# Mutating a minibinder against IscR

The target is the HTH-type transcriptional regulator IscR from Alphaproteobacteria.

Target sequence: MKLSAKGRTAVTAVADLATQTALCGPGSRVRLNEIAERQGLSQSFLEQVFADLRRAGLVDSKRGPTGGYALTRAASDMAVSDIIAAVEEEVRAHGCRPDAALGCTGRTAKCLTHSLWGALEDHIGGFLSAVTVQMVVDGDLPKTKVPS

Starting binder sequence: MSPRQFRRRKRETRRHIRDLKRRVREGTVTDEQTKAALKALINLLMQLASEEKHRRRLREIHREVKKLGEERPPTVEEKIRILEKLEEVLDQL

This is the structural model for those sequences.
């Protein structure tokens, strides 16, 4: 699982959209320029992000003066990991696979710390799968599970 | 956050507080919608708060919101009181 600037931007923008829905009521729609202004984000970058989110079925849009974006499901039914998966580009566009068990280049050896980074990635993925957009909107995130 | 963004977010948050007060008084918002909006407002204020004293106060108000309506439907006065507490925190930021 990869957490790029695009993924972080997507989560921020979806959280903003969900926040406005909570404040303004169901059926409200939010324009990308409003999100961009509130969050200090590039509108052109948000357009790319929301194209991916729409393709994944996480948001829909309407045109016109009352248009804008809305979530396609309740914020409580949308995990942060769903958003990240929708916008993260696989390395397939460059001919590489991200699932290389043999090493970063597809060669025969793993680096000394490969297992450590894999374990960290799994932990992060588990956390982000357990966090819903509703939890982000509410500011009520689960505590990190660290062995004591 | 830039000072310009901070001031804009403060103004927007105050507008949301005023709008929710009006809808609560008019009875044009359900208790469920009110509770969701209160939690969203607390989170917006948490993003603006840099001092721990304000963050601690917001966590107290958050716990109050969670209990709102658990035993009986909340009164208009109870809902407005919570919004006034949020407004007080906003004024101190």
């Amino acid at each position: 699982m990869k957490l790029s600037a695009k993924g972080r931007t997507a989560v921020t923008a979806v959280a903003d959209l969900a926040t406005q829905t909570a404040l303004c009521g169901p059926g409200s729609r939010v324009r990308l320029n409003e999100i961009a202004e509130r969050q200090g984000l590039s509108q052109s970058f948000l357009e790319q992000v929301f194209a991916d989110l729409r393709r994944a079925g996480l948001v829909d849009s309407k045109r016109g003066p009352t248009g804008g974006y809305a979530l396609t499901r309740a914020a409580s039914d949308m995990a942060v990991s769903d958003i990240i998966a929708a916008v993260e580009e696989e390395v397939r566009a460059h001919g590489c696979r991200p699932d290389a068990a043999l090493g970063c280049t597809g060669r025969t050896a793993k680096c000394l710390t490969h297992s450590l980074w894999g374990a960290l990635e799994d932990h992060i993925g588990g956390f982000l799968s357990a966090v819903t957009v509703q939890m982000v909107v509410d500011g009520d995130l689960p505590k990190t599970k660290v062995p004591s | 956050m830039s000072p310009r963004q901070f001031r804009r977010r403060k103004r927007e948050t105050r507008r949301h507080i005023r709008d929710l007060k009006r809808r609560v008084r008019e009875g044009t918002v359900t208790d469920e919608q009110t509770k969701a909006a209160l939690k969203a407002l607390i989170n917006l204020l948490m993003q603006l708060a840099s001092e721990e004293k304000h963050r601690r106060r917001l966590r107290e108000i958050h716990r109050e919101v969670k209990k709102l309506g658990e035993e009986r439907p909340p009164t208009v006065e109870e809902k407005i009181r919570i919004l006034e507490k949020l407004e007080e925190v906003l004024d101190q930021l």

Every effect described here comes from scoring a predicted interface, so structures and outcomes alike are computed, not measured.

## H16L

Problem: What happens when leucine replaces H16 in the binder's first helix?

Solution: H16L is predicted to impair binding. Both side chains rest against target L23, so the contacts leave the drop unexplained. Histidine's flat shape or polar nitrogens may offer something leucine lacks.

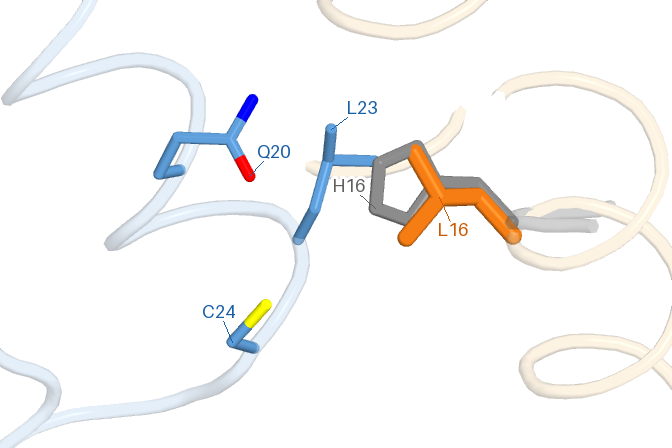
H16L near target Q20, L23 and C24, with the old side chain gray, the new one orange and target residues blue. The close-ups each come from a single predicted structure, whose polar contacts are dashed; only those that persist from model to model count as bonds in the text.

## K39M

Problem: How does uncharged methionine compare with K39 in the binder's second helix?

Solution: Predicted binding is about the same, and K39 stays. Methionine lies against target D138 just as lysine does, which suggests that the positive charge adds little here.

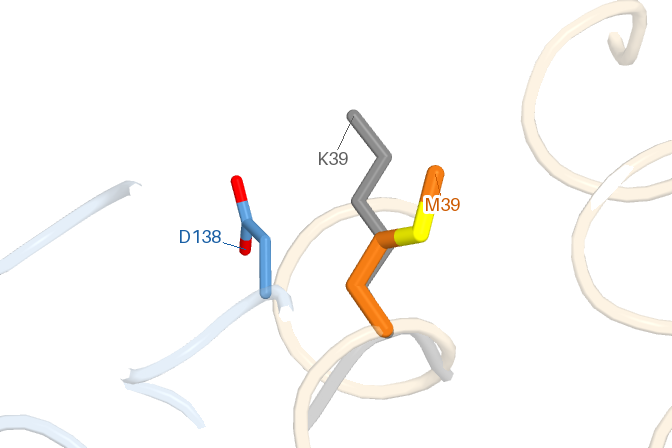
K39M beside target D138.

## A40H

Problem: What does a histidine ring do in place of A40 in the binder's second helix?

Solution: This mutation is predicted to be severely damaging. Alanine's methyl group sits against target L23, whereas the variant has no reliably modelled position on the target. The ring probably needs more room than this spot offers.

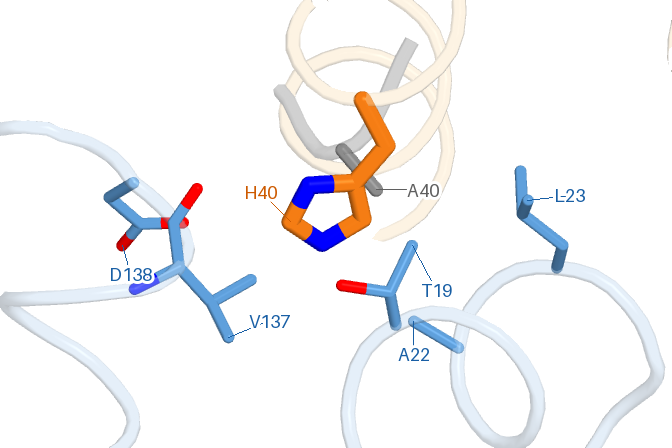
A40H with target T19, A22, L23, V137 and D138.

## A37F

Problem: How does phenylalanine fare at binder A37, a turn earlier in the same helix?

Solution: A37F is predicted to impair binding sharply. A37 also touches target L23, and with phenylalanine the complex can no longer be modelled with confidence. Aromatic rings often pair well with leucine, so size is the likelier trouble.

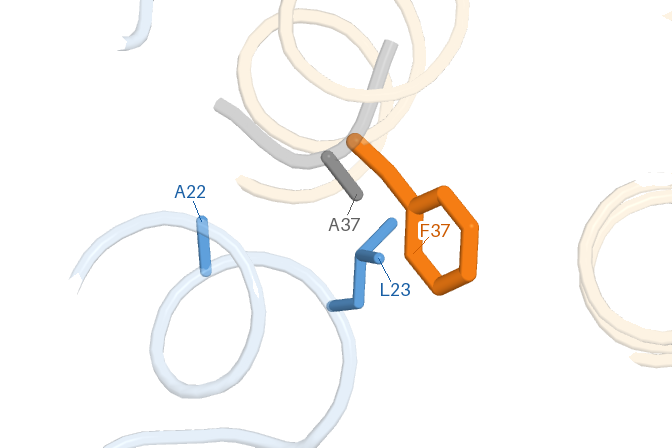
A37F near target A22 and L23.

## A37D

Problem: What about the short, acidic aspartate at binder position 37?

Solution: Aspartate is also predicted to be highly damaging. Alanine's contact with target L23 gives way to an uncertain binding arrangement. Aspartate is still larger than alanine, and burying its charge beside a leucine would plausibly add to the cost.

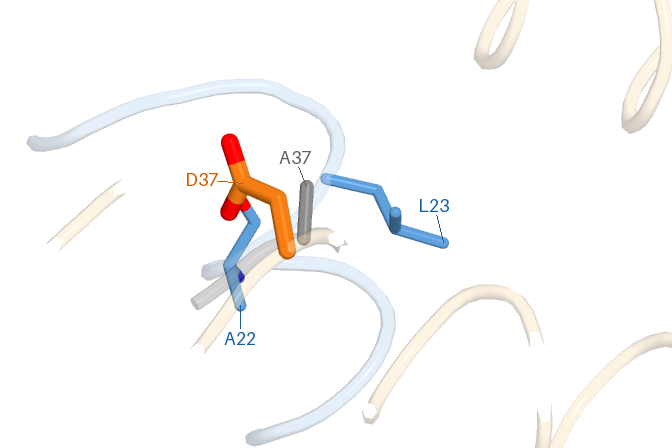
A37D near target A22 and L23.

## R8Q

Problem: What follows when R8, in the binder's first helix, becomes neutral glutamine?

Solution: The swap is predicted to be tolerated, with no real gain, and is not kept. Arginine only grazes target E37 here, while glutamine forms a hydrogen bond with it. That bond may do little more than replace one with water.

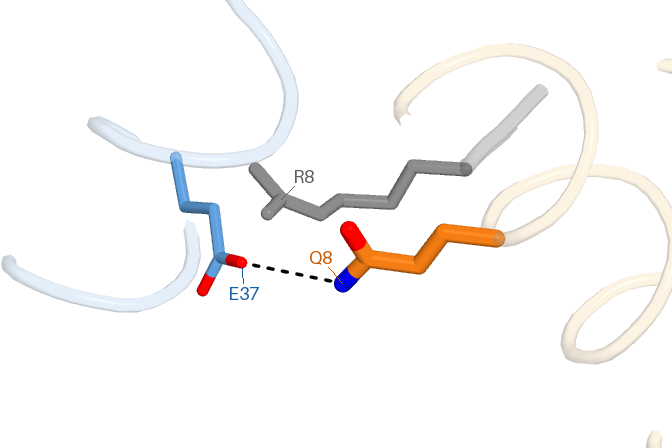
R8Q beside target E37.

## A40W

Problem: How does the binder respond to tryptophan in place of A40?

Solution: A40W is predicted to impair binding greatly. Where alanine fits against target L23, tryptophan leaves no trustworthy model of the complex. As with histidine, a rigid ring seems too bulky for the space.

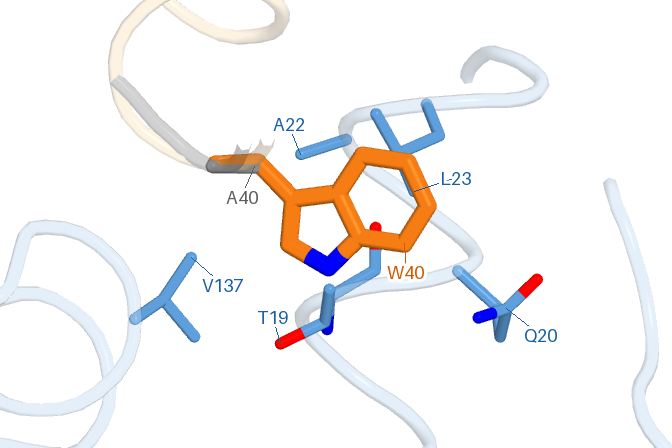
A40W laid onto the earlier design's pose, with target T19, Q20, A22, L23 and V137.

## N43I

Problem: What is the effect of hydrophobic isoleucine at N43 in the binder's second helix?

Solution: It is predicted to be damaging. Asparagine leans on target V137 and hydrogen-bonds to the backbone of V136 and V137. Isoleucine keeps the packing, but its side chain cannot form those bonds, which likely explains the loss.

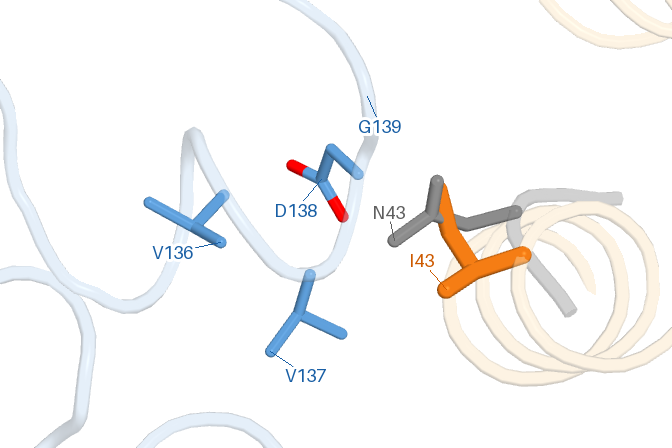
N43I with target V136, V137, D138 and G139.

## I42V

Problem: Does trimming the neighboring binder residue, I42, to valine matter?

Solution: I42V is predicted to improve binding, and this variant becomes the best design so far. Neither residue touches the target consistently, so the contacts do not explain the gain. A subtle change in how the binder's own helices settle is one possibility.

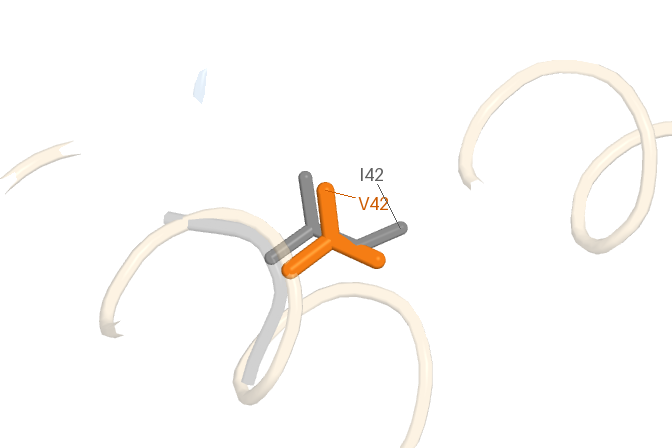
I42V, with no target residue close enough to be drawn.

## L44F

Problem: With V42 in place, what comes of changing L44 in the same binder helix to phenylalanine?

Solution: The change is predicted to impair binding. Leucine nestles against target T19, while phenylalanine merely brushes T19, Q20 and R38. The larger ring appears to trade a snug fit for loose contacts.

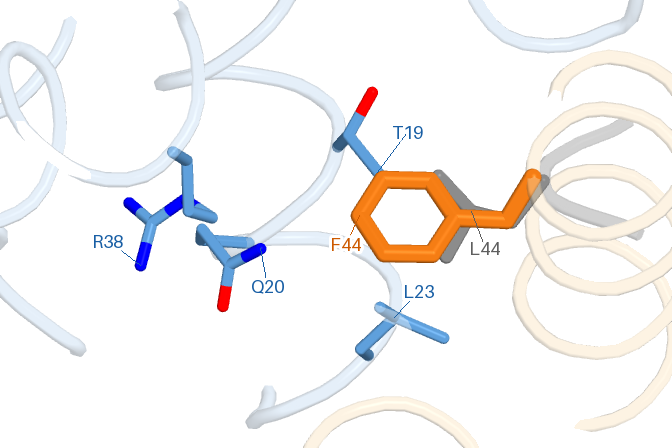
L44F with target T19, Q20, L23 and R38.

## R9Q

Problem: How does glutamine compare with R9 in the binder's first helix?

Solution: R9Q is predicted to be tolerated, leaving binding about level, and R9 stays. Arginine hydrogen-bonds to target Q39 and the backbone of R38, whereas glutamine makes no lasting contact. Those bonds apparently contribute little overall.

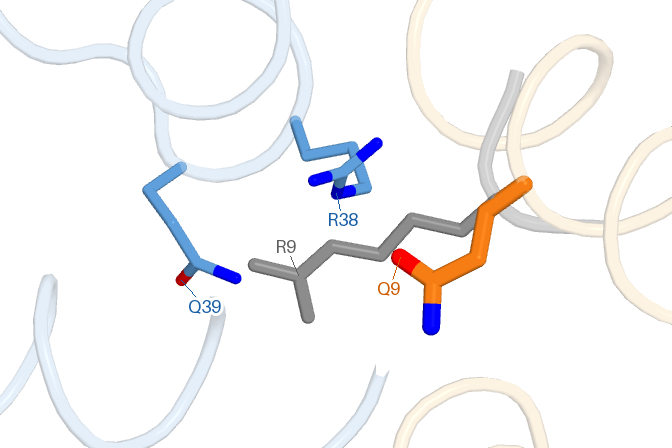
R9Q near target R38 and Q39.

## A40L

Problem: What does leucine, a side chain without a ring, do at binder position 40?

Solution: Leucine is predicted to be damaging, though less so than histidine or tryptophan. It keeps alanine's contact with target L23 and also reaches V137. Elsewhere, binder Q5 gains a hydrogen bond to the backbone of target R38, and binder R9 packs against that arginine.

However, binder K39 leaves target D138, binder N43 loses its bond to the target's V136 backbone, and binder K66 loses its salt bridge with target D140. The extra bulk seems to shift the whole binder.

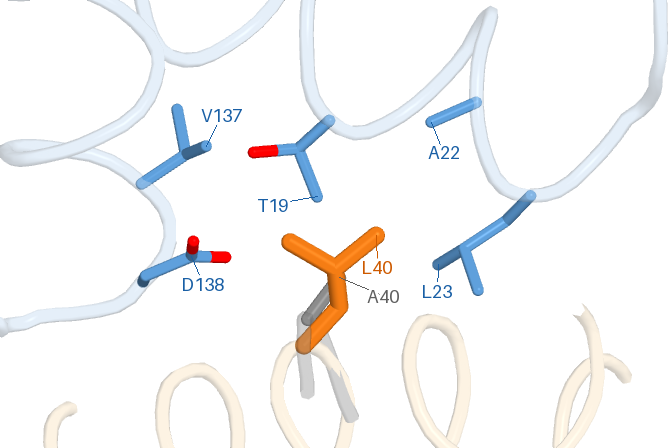
A40L with target T19, A22, L23, V137 and D138.

## A37W

Problem: What happens when binder A37 becomes tryptophan?

Solution: A37W is predicted to impair binding severely. Alanine tucks against target L23, but the variant cannot be placed on the target with any certainty. Together with phenylalanine and aspartate, this points to very little spare room at position 37.

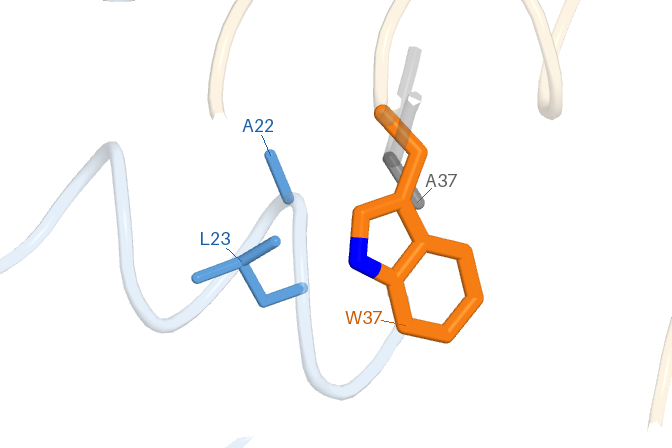
A37W near target A22 and L23.

## Q5R

Problem: What does a positively charged arginine do at Q5, early in the binder's first helix?

Solution: Predicted binding is essentially unchanged, so Q5 remains. Glutamine skims target E37, R38, Q39 and G40, and arginine just as lightly skims E37, R38 and G40. The added charge forms no salt bridge with E37.

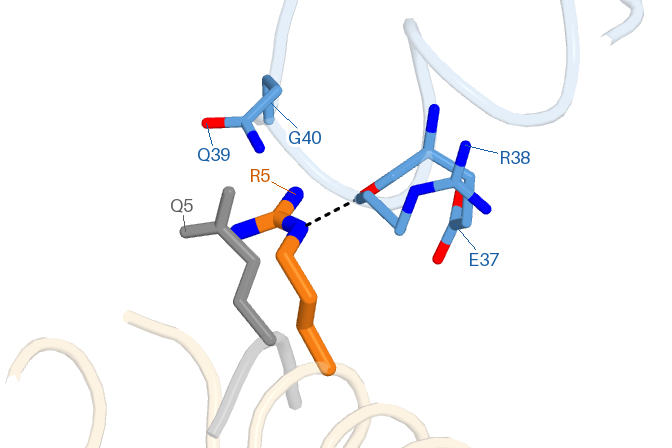
Q5R with target E37, R38, Q39 and G40.

## H62K

Problem: How does lysine fare in place of H62 in the binder's third helix?

Solution: H62K is predicted to be advantageous and joins I42V in the best design so far. Histidine hardly reaches target D138 and D140. Lysine hydrogen-bonds to the backbone of D138 and G139 and forms a salt bridge with D140. Its long, positively charged side chain probably suits this acidic spot, where a target helix gives way to a loop.

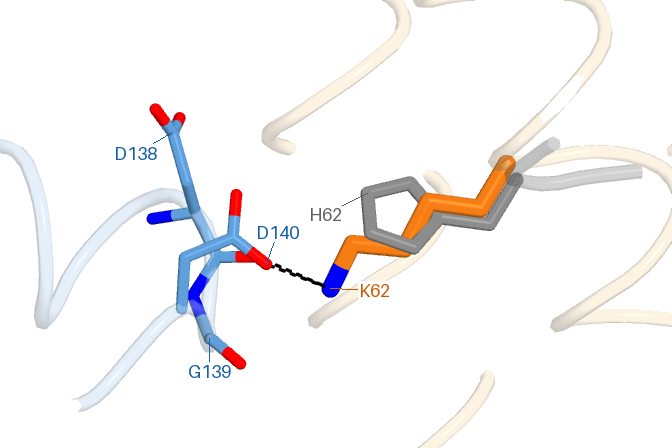
H62K near target D138, G139 and D140.

## R8L

Problem: What is the effect of hydrophobic leucine at binder R8?

Solution: R8L is predicted to improve binding and is kept. In the best design so far, R8 forms a salt bridge with target E37. Leucine gives that up and lies against E37 and R38, presumably along their carbon stems. Binder E12 also gains a salt bridge with target R38, and binder H16 a hydrogen bond to target Q20.

Glutamine, tried in an earlier background, removes the same charge without benefit, so the new packing and the accompanying contacts are the likelier cause.

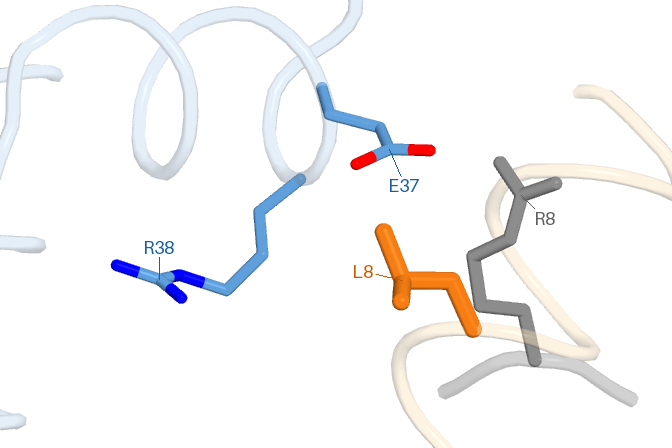
R8L beside target E37 and R38.

## The final design: R8L/I42V/H62K

The best design overall carries R8L/I42V/H62K and is predicted to bind far better than the start, with a confidently modelled interface.

Final sequence: MSPRQFRLRKRETRRHIRDLKRRVREGTVTDEQTKAALKALVNLLMQLASEEKHRRRLREIKREVKKLGEERPPTVEEKIRILEKLEEVLDQL

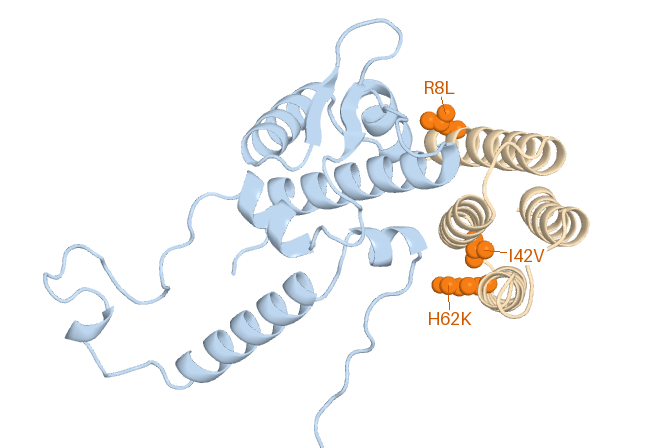
The final complex, with the target pale blue, the binder pale orange and the R8L/I42V/H62K side chains as orange spheres.

## What IscR wants from a binder

The predictions favor a close fit around target L23, with small alanines at binder positions 37 and 40 and histidine over leucine at 16. Nearby, they favor leucine at 44 against target T19 and asparagine at 43 for bonding to the backbone of target V136 and V137.

Farther out, they favor lysine at binder position 62 to reach target D138 and D140, and leucine at 8 against target E37 and R38. Valine is preferred at 42 without any consistent target contact, while the mutations tried at 5, 9 and 39 make little difference.

The changes to avoid, on these predictions, are an aromatic ring at binder position 44, the loss of hydrogen bonding at 43 and, above all, side chains larger than alanine at 37 or 40.